# Side-chain replacements in a nanobody against a nicotinate-nucleotide adenylyltransferase

The target is a probable nicotinate-nucleotide adenylyltransferase from Pseudomonadota, a member of an enzyme family involved in making NAD. The site spans helices, strands and loops, and mixes hydrophobic side chains with acidic and basic ones.

Target sequence: MSKPLGILGGTFDPIHYGHLRPAQEVLRALDLAEVRVVPAANPPHRRAPLATAVQRLRMAELAVGEFPGLRVDDREIKRGGPSYTVLTLASLREELGDRPLCLLLGLDAFEGLESWHQWQRLPELAHIVVMTRPGWSLPAAEDLPTWARGRLAPAAGDLALASAGKLYFQTVTPQDISATRIREAIARSEPVDGLLPPAVLGYLRANRIYLNREN

Starting nanobody: EVQLLESGGGEVQPGGSLRLSCAASGFTISFSRLSWYRQAPGKQREWVSYIRSGSYTDYAESVKGRFTISRDNAKNTLYLQMSSLRAEDTAVYYCAKEFIGDWFFDYEDLGPVWGQGTLVTVKP

Predicted starting complex, target first:
């Protein structure tokens, strides 16, 4: 059985260590072959990104250069239209056949999952791996939603035994980093060193992305 | 479709108690971040409390020790038990389903889904 492939979707406006470090921890912890970083073209139900899709793709490409095992996948940008995760997973399933796929979500994204477009198809197309902070506790089995019952994987190794359908909670090191913090700091000419890769910061500055025009 | 329906508001004497309910439909509350907010006449809406997946809860300093957020997952219902009520607690109370992301910035920009609110009046 091929090693599972991780999928990390997001707007990445910009990509930063709060995305990259947990993804690398999951890559190692689950013995994934790689993590595909998938920038959104047109994020549905969200305000428009400040950086263009091309800029966000380029920043993601620069960022993964620092992270062996992470690779950018531009399929959402090439496809156009609304960036629904179900479409991305369906296209990956067509490309990869029965290969185990792991959709990587933060806890807050997972807590909103039932509002995503065609969300009930997501477990049919991939495993769902939820990145959690130390101290978080899984609800008791009777408190799980119907769709999650019977999907809990007891160990990381179980994700390699099926193509899709499992739910797994992976504790990762918390990162106190957000794209909003970074964008606001850049707009105010405040330092962002250590929040995102130096190559990404260089690109942001060279292309004057997120600058307040009055500065 | 996500819907939130608050109930349990009313008039109460200072020092009294009320329990607010929020019936949720269209999603599973055990795996969601849910909050109570309130809005006093002429004031901005302010956060009161939240509960999220797992056992984590938190409260605004102004209500800590007097209010308790809880949920009944079998009934898909959120509660706010209010005690030791004061005149400054008079407000319309709103239940909210939150979309907040730490690592996937995509959800930081979403506003909550709101209920219609329930009025709590603490008499002078």
């Amino acid at each position: 059985m091929s090693k599972p492939l991780g999928i990390l979707g997001g707007t990445f406006d910009p990509i930063h260590y709060g995305h990259l470090r947990p993804a690398q921890e999951v890559l190692r912890a689950l013995d994934l072959a790689e993590v595909r970083v998938v920038p959104a073209a047109n994020p549905p139900h969200r305000r428009a990104p400040l950086a263009t899709a091309v800029q966000r793709l380029r920043m993601a490409e620069l960022a993964v250069g620092e992270f062996p095992g992470l690779r950018v996948d531009d399929r959402e940008i090439k496809r156009g239209g609304p960036s629904y995760t179900v479409l991305t997973l369906a296209s990956l399933r067509e490309e990869l056949g029965d290969r185990p796929l792991c959709l990587l979500l933060g806890l807050d994204a997972f807590e909103g999952l039932e509002s995503w477009h065609q969300w009930q198809r997501l477990p049919e197309l991939a495993h769902i791996v939820v990145m959690t902070r130390p101290g978080w506790s899984l609800p008791a089995a009777e408190d799980l939603p119907t769709w999650a019952r019977g999907r809990l994987a007891p160990a990381a190794g179980d994700l390699a035994l099926a193509s899709a359908g499992k739910l797994y909670f992976q504790t990762v090191t918390p990162q106190d980093i957000s794209a909003t913090r970074i964008r606001e700091a850049i707009a105010r000419s405040e330092p962002v060193d250590g929040l995102l890769p130096p190559a990404v910061l260089g690109y942001l500055r060279a292309n004057r992305i997120y600058l307040n025009r009055e500065n | 479709e996500v819907q939130l329906l608050e109930s349990g508001g009313g008039e109460v004497q200072p020092g009294g108690s009320l329990r607010l309910s929020c019936a949720a439909s269209g999603f599973t509350i055990s795996f969601s971040r849910l909050s109570w907010y309130r809005q006093a006449p002429g004031k901005q809406r302010e956060w009161v409390s939240y509960i999220r997946s797992g056992s984590y809860t938190d409260y605004a300093e102004s209500v800590k020790g007097r209010f308790t957020i809880s949920r009944d997952n079998a009934k898909n219902t959120l509660y706010l038990q209010m005690s030791s009520l004061r005149a400054e607690d008079t407000a319309v109370y709103y239940c909210a389903k939150e979309f907040i992301g730490d690592w996937f910035f995509d959800y930081e920009d979403l506003g909550p889904v709101w209920g219609q609110g329930t009025l709590v009046t603490v008499k002078p």

All structures and binding effects here are model predictions, and experiments might show something different. Residues are numbered sequentially along each chain, without an antibody numbering scheme. Each variant is compared with the reference, the best design so far, which is initially the starting nanobody.

1. What does S53W, a large aromatic in place of a small polar residue, do in CDR2? The replacement is computed to be unfavorable, and the reference stands. The binder's Ser53 rests against target Glu111 and hydrogen-bonds to Glu111 and Trp136 through both backbone and side chain. The tryptophan variant cannot be placed reliably on the target, so its contacts are unknown. Its double ring may be too large for this spot.

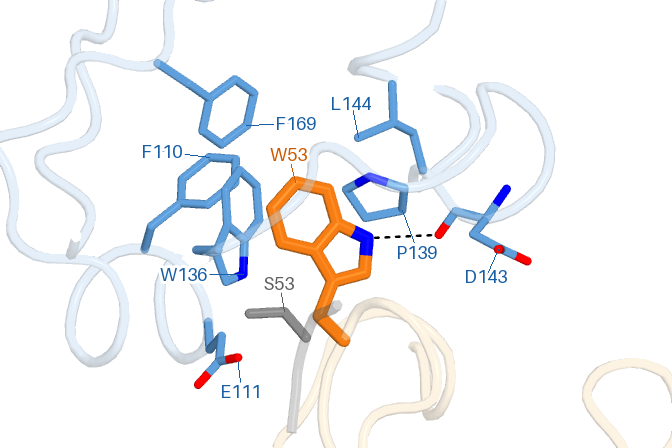
S53W is shown with the old side chain in gray, the new one in orange and target residues, including Glu111 and Trp136, in blue. Each close-up shows one of several predicted models, with close polar atoms joined by dashes; the discussion ignores those that don't recur across predictions.

2. How does F31I in CDR1 fare? It brings a predicted gain and becomes the reference. The binder's Phe31 lies against target Phe110, Pro139, Leu144, Pro145 and Phe169. Isoleucine keeps Phe110 and Pro145, gives up the others and reaches Trp147. The shorter, branched side chain may fit this hydrophobic patch more comfortably, even though it touches less of it.

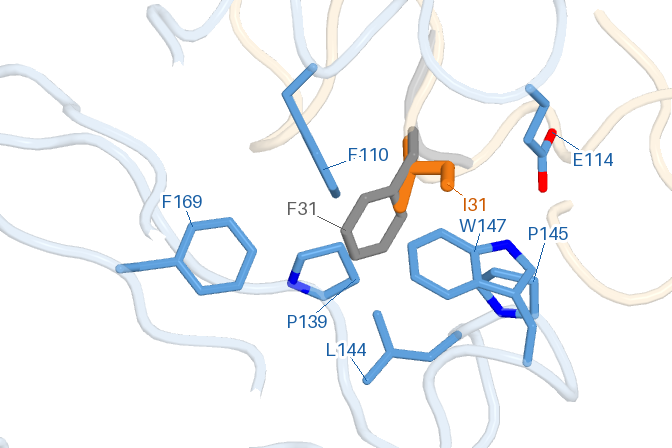
F31I is shown among target residues including Phe110, Pro145 and Trp147.

3. What happens when T28V in CDR1 is paired with F99W in CDR3? The result is a large predicted loss, and neither is kept. In the reference, binder Thr28 hydrogen-bonds to target Glu114 and touches Pro145, while binder Phe99 leans on target Ser115. Valine lacks threonine's hydroxyl and tryptophan needs more room, so either could be responsible. The variant yields no dependable binding arrangement to inspect.

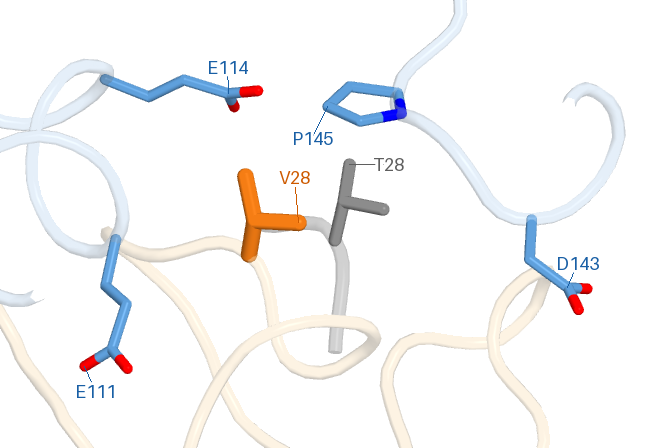
T28V is shown with target Glu111, Glu114, Asp143 and Pro145.

4. What follows from I31F in CDR1 together with W103P in CDR3? This pair is computed to be unfavorable and is dropped. The binder's Phe31 regains its earlier contacts, and Pro103 sits against target Gly9, where tryptophan only grazes Gly10, Gly106 and Ala109. Elsewhere, packing against target Asp143, Leu8 and His45 disappears. Undoing the isoleucine replacement probably contributes, which leaves the proline's share uncertain.

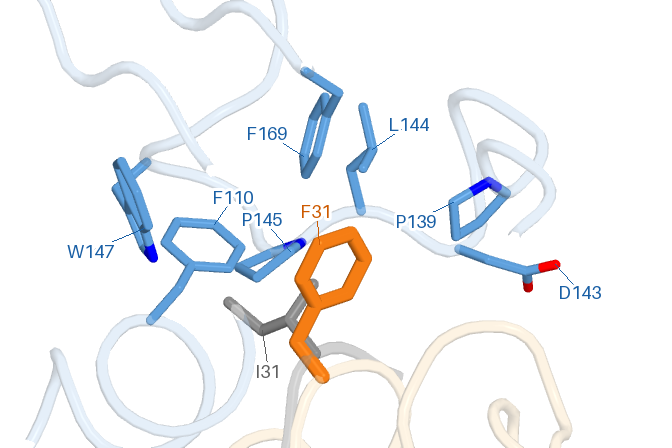
I31F is shown with target residues including Phe110, Pro139, Leu144 and Phe169.

5. How does S53N, which keeps this CDR2 position polar, compare? It is computed to be strongly unfavorable, so serine stays. Asparagine touches target Glu111 and Trp136 but makes none of serine's hydrogen bonds to them. The nanobody also shifts, bringing its Phe104 against target Gly106. The loss plausibly reflects the missing bonds, including those from the backbone, which polarity alone does not preserve.

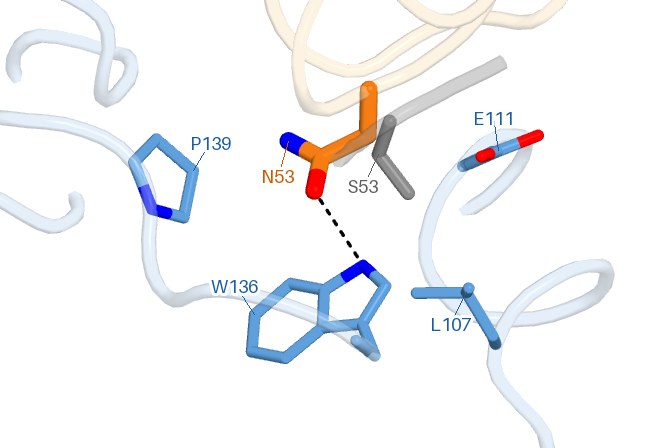
S53N is shown beside target Leu107, Glu111, Trp136 and Pro139.

6. What does W103G do by removing a CDR3 side chain altogether? It gives a predicted gain and is carried forward. Tryptophan makes only glancing contact here, and glycine likewise just brushes target Gly9 and Gly10. The new contacts arise in CDR2, where binder Tyr56 settles against target Gly135 and hydrogen-bonds to the backbones of Gly135 and Trp136. Shedding a bulky, little-used side chain may let the whole nanobody seat differently.

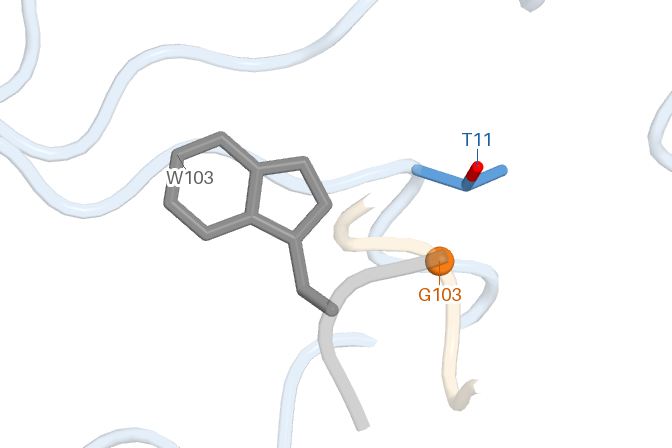
W103G is shown near target Thr11, with the old binder laid onto the new pose.

7. What is the effect of Y56R in CDR2? A predicted loss follows, and tyrosine is retained. The binder's Tyr56 lies against target Gly135 and Trp136 and hydrogen-bonds to their backbones, whereas arginine finds no lasting partner. A rigid ring tipped with a hydroxyl seems to suit this target loop better than a flexible, charged chain.

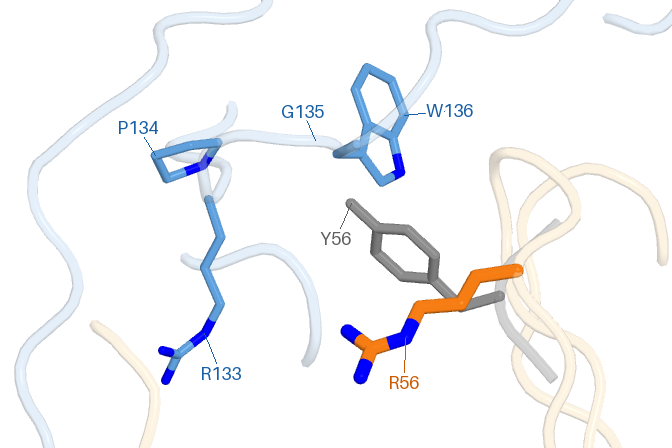
Y56R is shown beside target Arg133, Pro134, Gly135 and Trp136.

8. How do two smaller CDR3 side chains, I100V and Y107T, fare together? The variant is computed to be favorable, and both enter the reference. Binder position 100 trades packing against target Asp108 for a light touch on Ser115, while position 107 moves from target Trp116 to Asp108. Among other changes, binder Phe99 switches from target Ser115 to Asp108, and the backbone of binder Gly101 gains a hydrogen bond to Ser115. The loop appears to repack, though neither replacement can be credited alone.

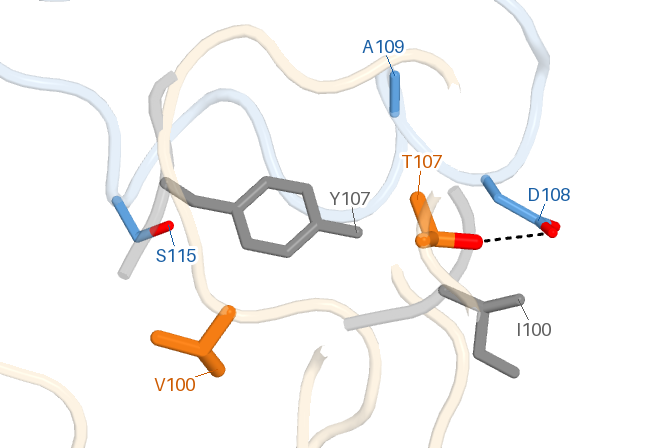
Y107T and I100V are shown with target Asp108, Ala109 and Ser115, with the old binder laid onto the new pose.

9. What does S53F do in CDR2? Phenylalanine brings a predicted gain and joins the reference. It keeps the backbone hydrogen bonds to target Glu111 and Trp136, and its ring nestles among those residues and Leu107, Phe110, Pro139, Leu144 and Phe169. Farther away, binder Asp109 gains a salt bridge to target Arg47, while some packing against target Asp143 and Pro44 is lost. Unlike tryptophan or asparagine, phenylalanine apparently has the shape to fill this hydrophobic pocket while leaving the backbone bonds intact.

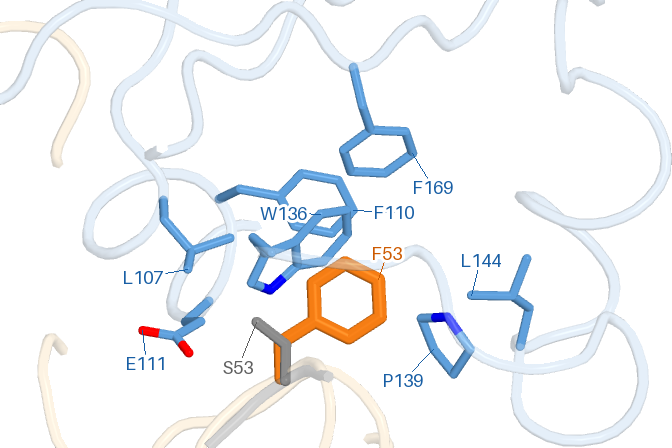
S53F is shown among target residues including Leu107, Phe110, Trp136 and Phe169.

10. What happens when F105D puts an acid in place of a CDR3 ring? The predicted loss is large, and the reference is unchanged. The binder's Phe105 fits against target Gly9, Gly10, Ala40, Glu76 and Ser83, with a backbone-to-backbone hydrogen bond to Thr11. Aspartate merely skims Gly10 and Thr11, and binder Glu108 loses its bonds to the backbones of target Ala179 and Thr180. A short, charged group is probably a poor filler for this space, especially near the acidic Glu76.

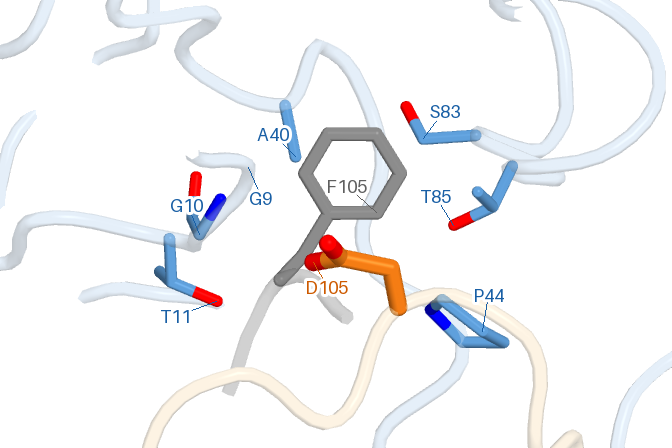
F105D is shown with target residues including Gly9, Gly10, Thr11 and Ala40.

11. How does CDR3 respond to G101P combined with D109L? The combination is computed to be strongly unfavorable and is set aside. The backbone of binder Gly101 hydrogen-bonds to target Ser115 and Trp116, while proline only grazes Arg46 and Trp116. The binder's Asp109 touches target His45 and forms a salt bridge with Arg47, while leucine holds no stable contact. Both positions lose polar interactions, so this variant cannot tell their effects apart.

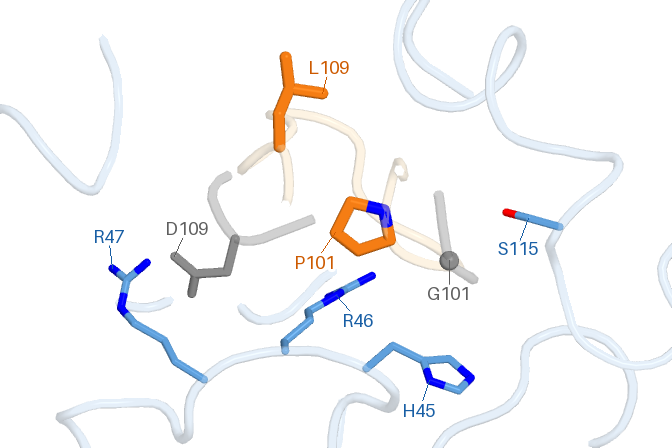
G101P and D109L are shown with target His45, Arg46, Arg47 and Ser115.

12. What comes of T107D in CDR3? It produces a large predicted loss, so threonine remains. The binder's Thr107 rests on target Asp108 and Ala109, but aspartate has no consistent partner. Other CDR3 contacts, with target Trp116, Gly9 and Ala179, also go. Repulsion from the target's Asp108 is a reasonable explanation.

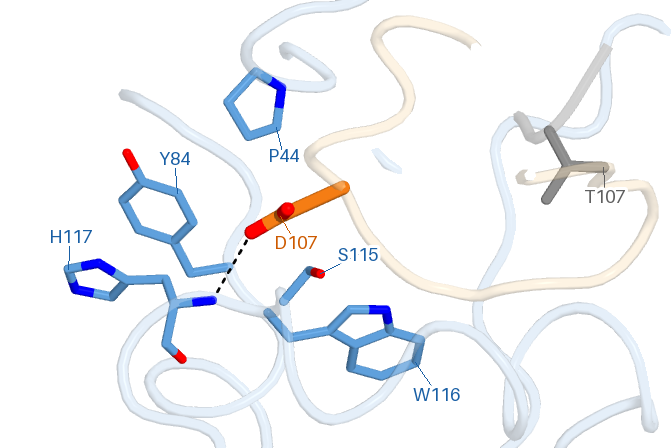
T107D is shown with target residues including Tyr84, Ser115 and Trp116, with the old binder laid onto the new pose.

13. What about S30A in CDR1 with V100T in CDR3? Together they are computed to be strongly unfavorable, and neither is adopted. Alanine loses the hydrogen bond from binder Ser30 to the backbone of target Asp143. The binder's Thr100 gains one to target Asp108, but its neighbors Lys97, Phe99 and Gly101 lose contacts with target Glu111, Asp108 and Ser115, respectively. The new bond may come at the expense of the surrounding network, although the cost cannot be assigned to either replacement.

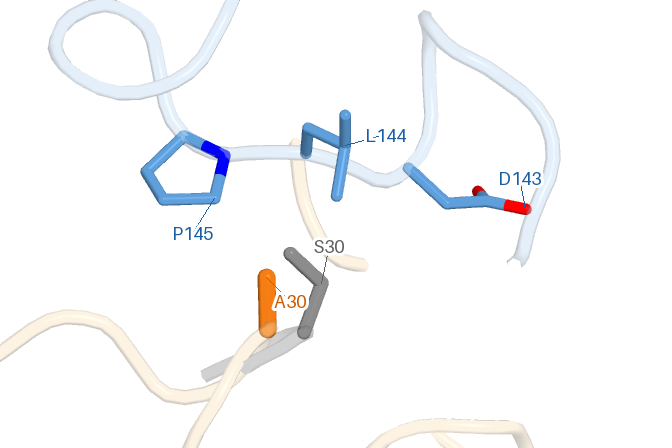
S30A is shown beside target Asp143, Leu144 and Pro145.

14. What if F105D and D109L move an acid from one CDR3 position to another? The outcome is a large predicted loss, and the reference holds. The binder's Asp105 forms a salt bridge with target Arg46 but sits near the like-charged Asp108, and binder Leu109 scarcely reaches Arg46. The nanobody shifts, and its Tyr56 loses hydrogen bonds to target Gly135 and Ser137. Further new salt bridges, to target Asp108 and Arg47, apparently do not make up for the contacts given up.

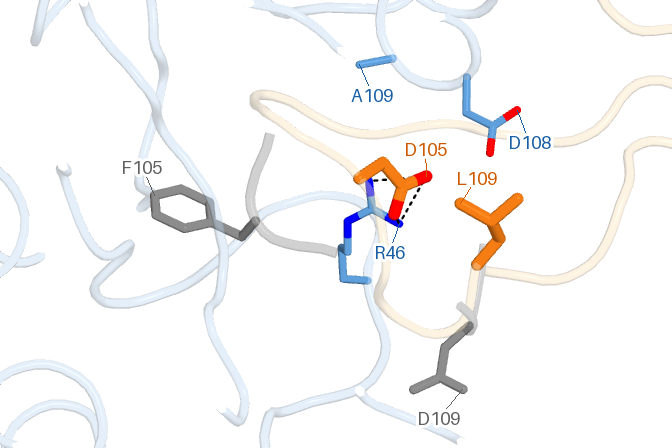
F105D and D109L are shown with target Arg46, Asp108 and Ala109, with the old binder laid onto the new pose.

15. What does D109L do on its own? It is computed to be strongly unfavorable and is not kept. Leucine gives up the contact with target His45 and the salt bridge to Arg47, and binder Lys97 and Gly101 lose hydrogen bonds to target Glu111 and Ser115. This replacement is thus sufficient for a large predicted loss, probably because the target's basic loop favors an acidic partner.

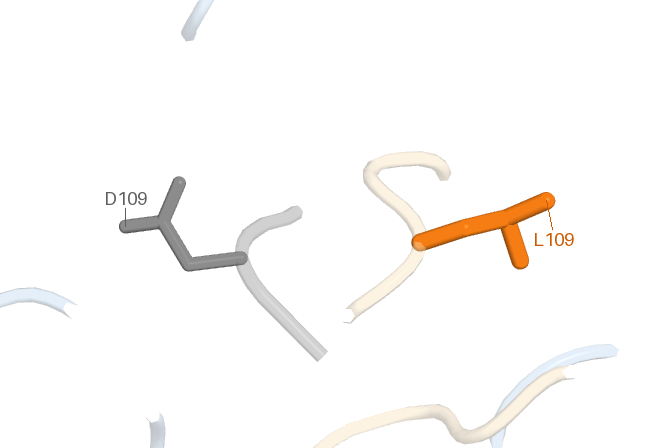
D109L is shown with the old binder laid onto the new pose and no target residue close enough to be drawn.

16. How does G101P fare on its own? It gives a large predicted loss, so glycine stays. The binder's Pro101 keeps a backbone hydrogen bond to target Trp116 but loses the one to Ser115, and binder Arg33 and Lys97 lose contacts with target Glu111. Proline has no backbone NH and restricts the loop's shape, and either property could account for the result.

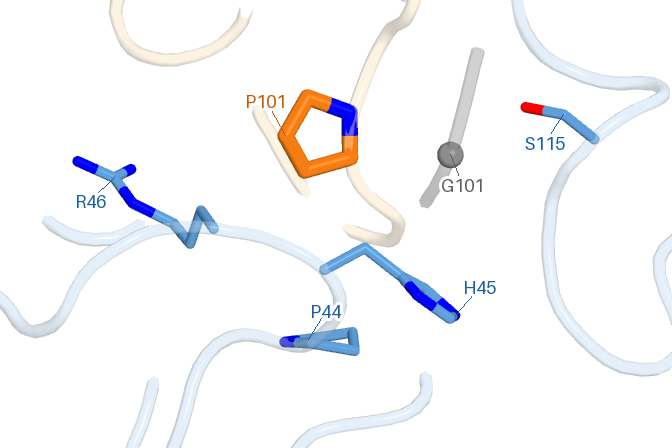
G101P is shown with target Pro44, His45, Arg46 and Ser115.

The best design overall is variant 9, which carries F31I, S53F, I100V, W103G and Y107T. It shows a large predicted gain over the starting nanobody, and its interface is modelled with confidence.

Final sequence: EVQLLESGGGEVQPGGSLRLSCAASGFTISISRLSWYRQAPGKQREWVSYIRFGSYTDYAESVKGRFTISRDNAKNTLYLQMSSLRAEDTAVYYCAKEFVGDGFFDTEDLGPVWGQGTLVTVKP

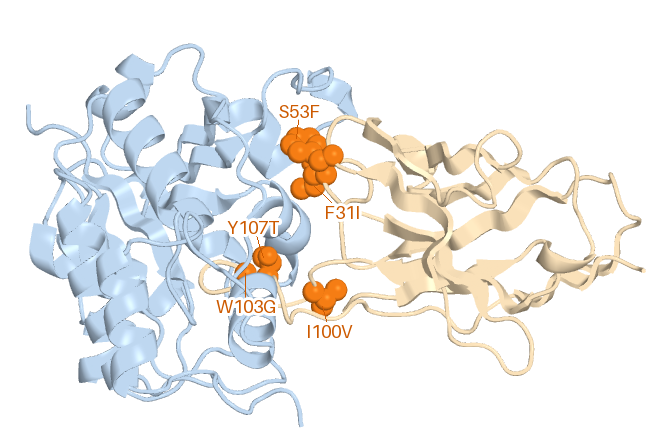
The whole final complex is shown with the target in pale blue, the binder in pale orange and the side chains that differ from the start as orange spheres.

In CDR1 and CDR2, the predictions favor hydrophobic side chains of a particular shape around target Phe110: isoleucine at binder position 31 and phenylalanine at 53, with the latter's backbone bonded to target Glu111 and Trp136. Hydroxyl-bearing residues flank them, with binder Thr28 at target Glu114, Ser30 at target Asp143 and Tyr56 along the target's Gly135 loop. Of these three, only Tyr56 is tested alone.

In CDR3, the predictions favor a ring at binder position 105 against target Gly9 and Gly10, an acid at 109 facing target Arg47, and glycine at 101 and 103. The binder's compact Val100 and Thr107 are favored as a pair. They argue against tryptophan or asparagine at binder position 53, arginine at 56, proline at 101, aspartate at 105 or 107, and leucine at 109. Across the site, they favor keeping the close packing and backbone hydrogen bonds over gaining a new salt bridge at their expense.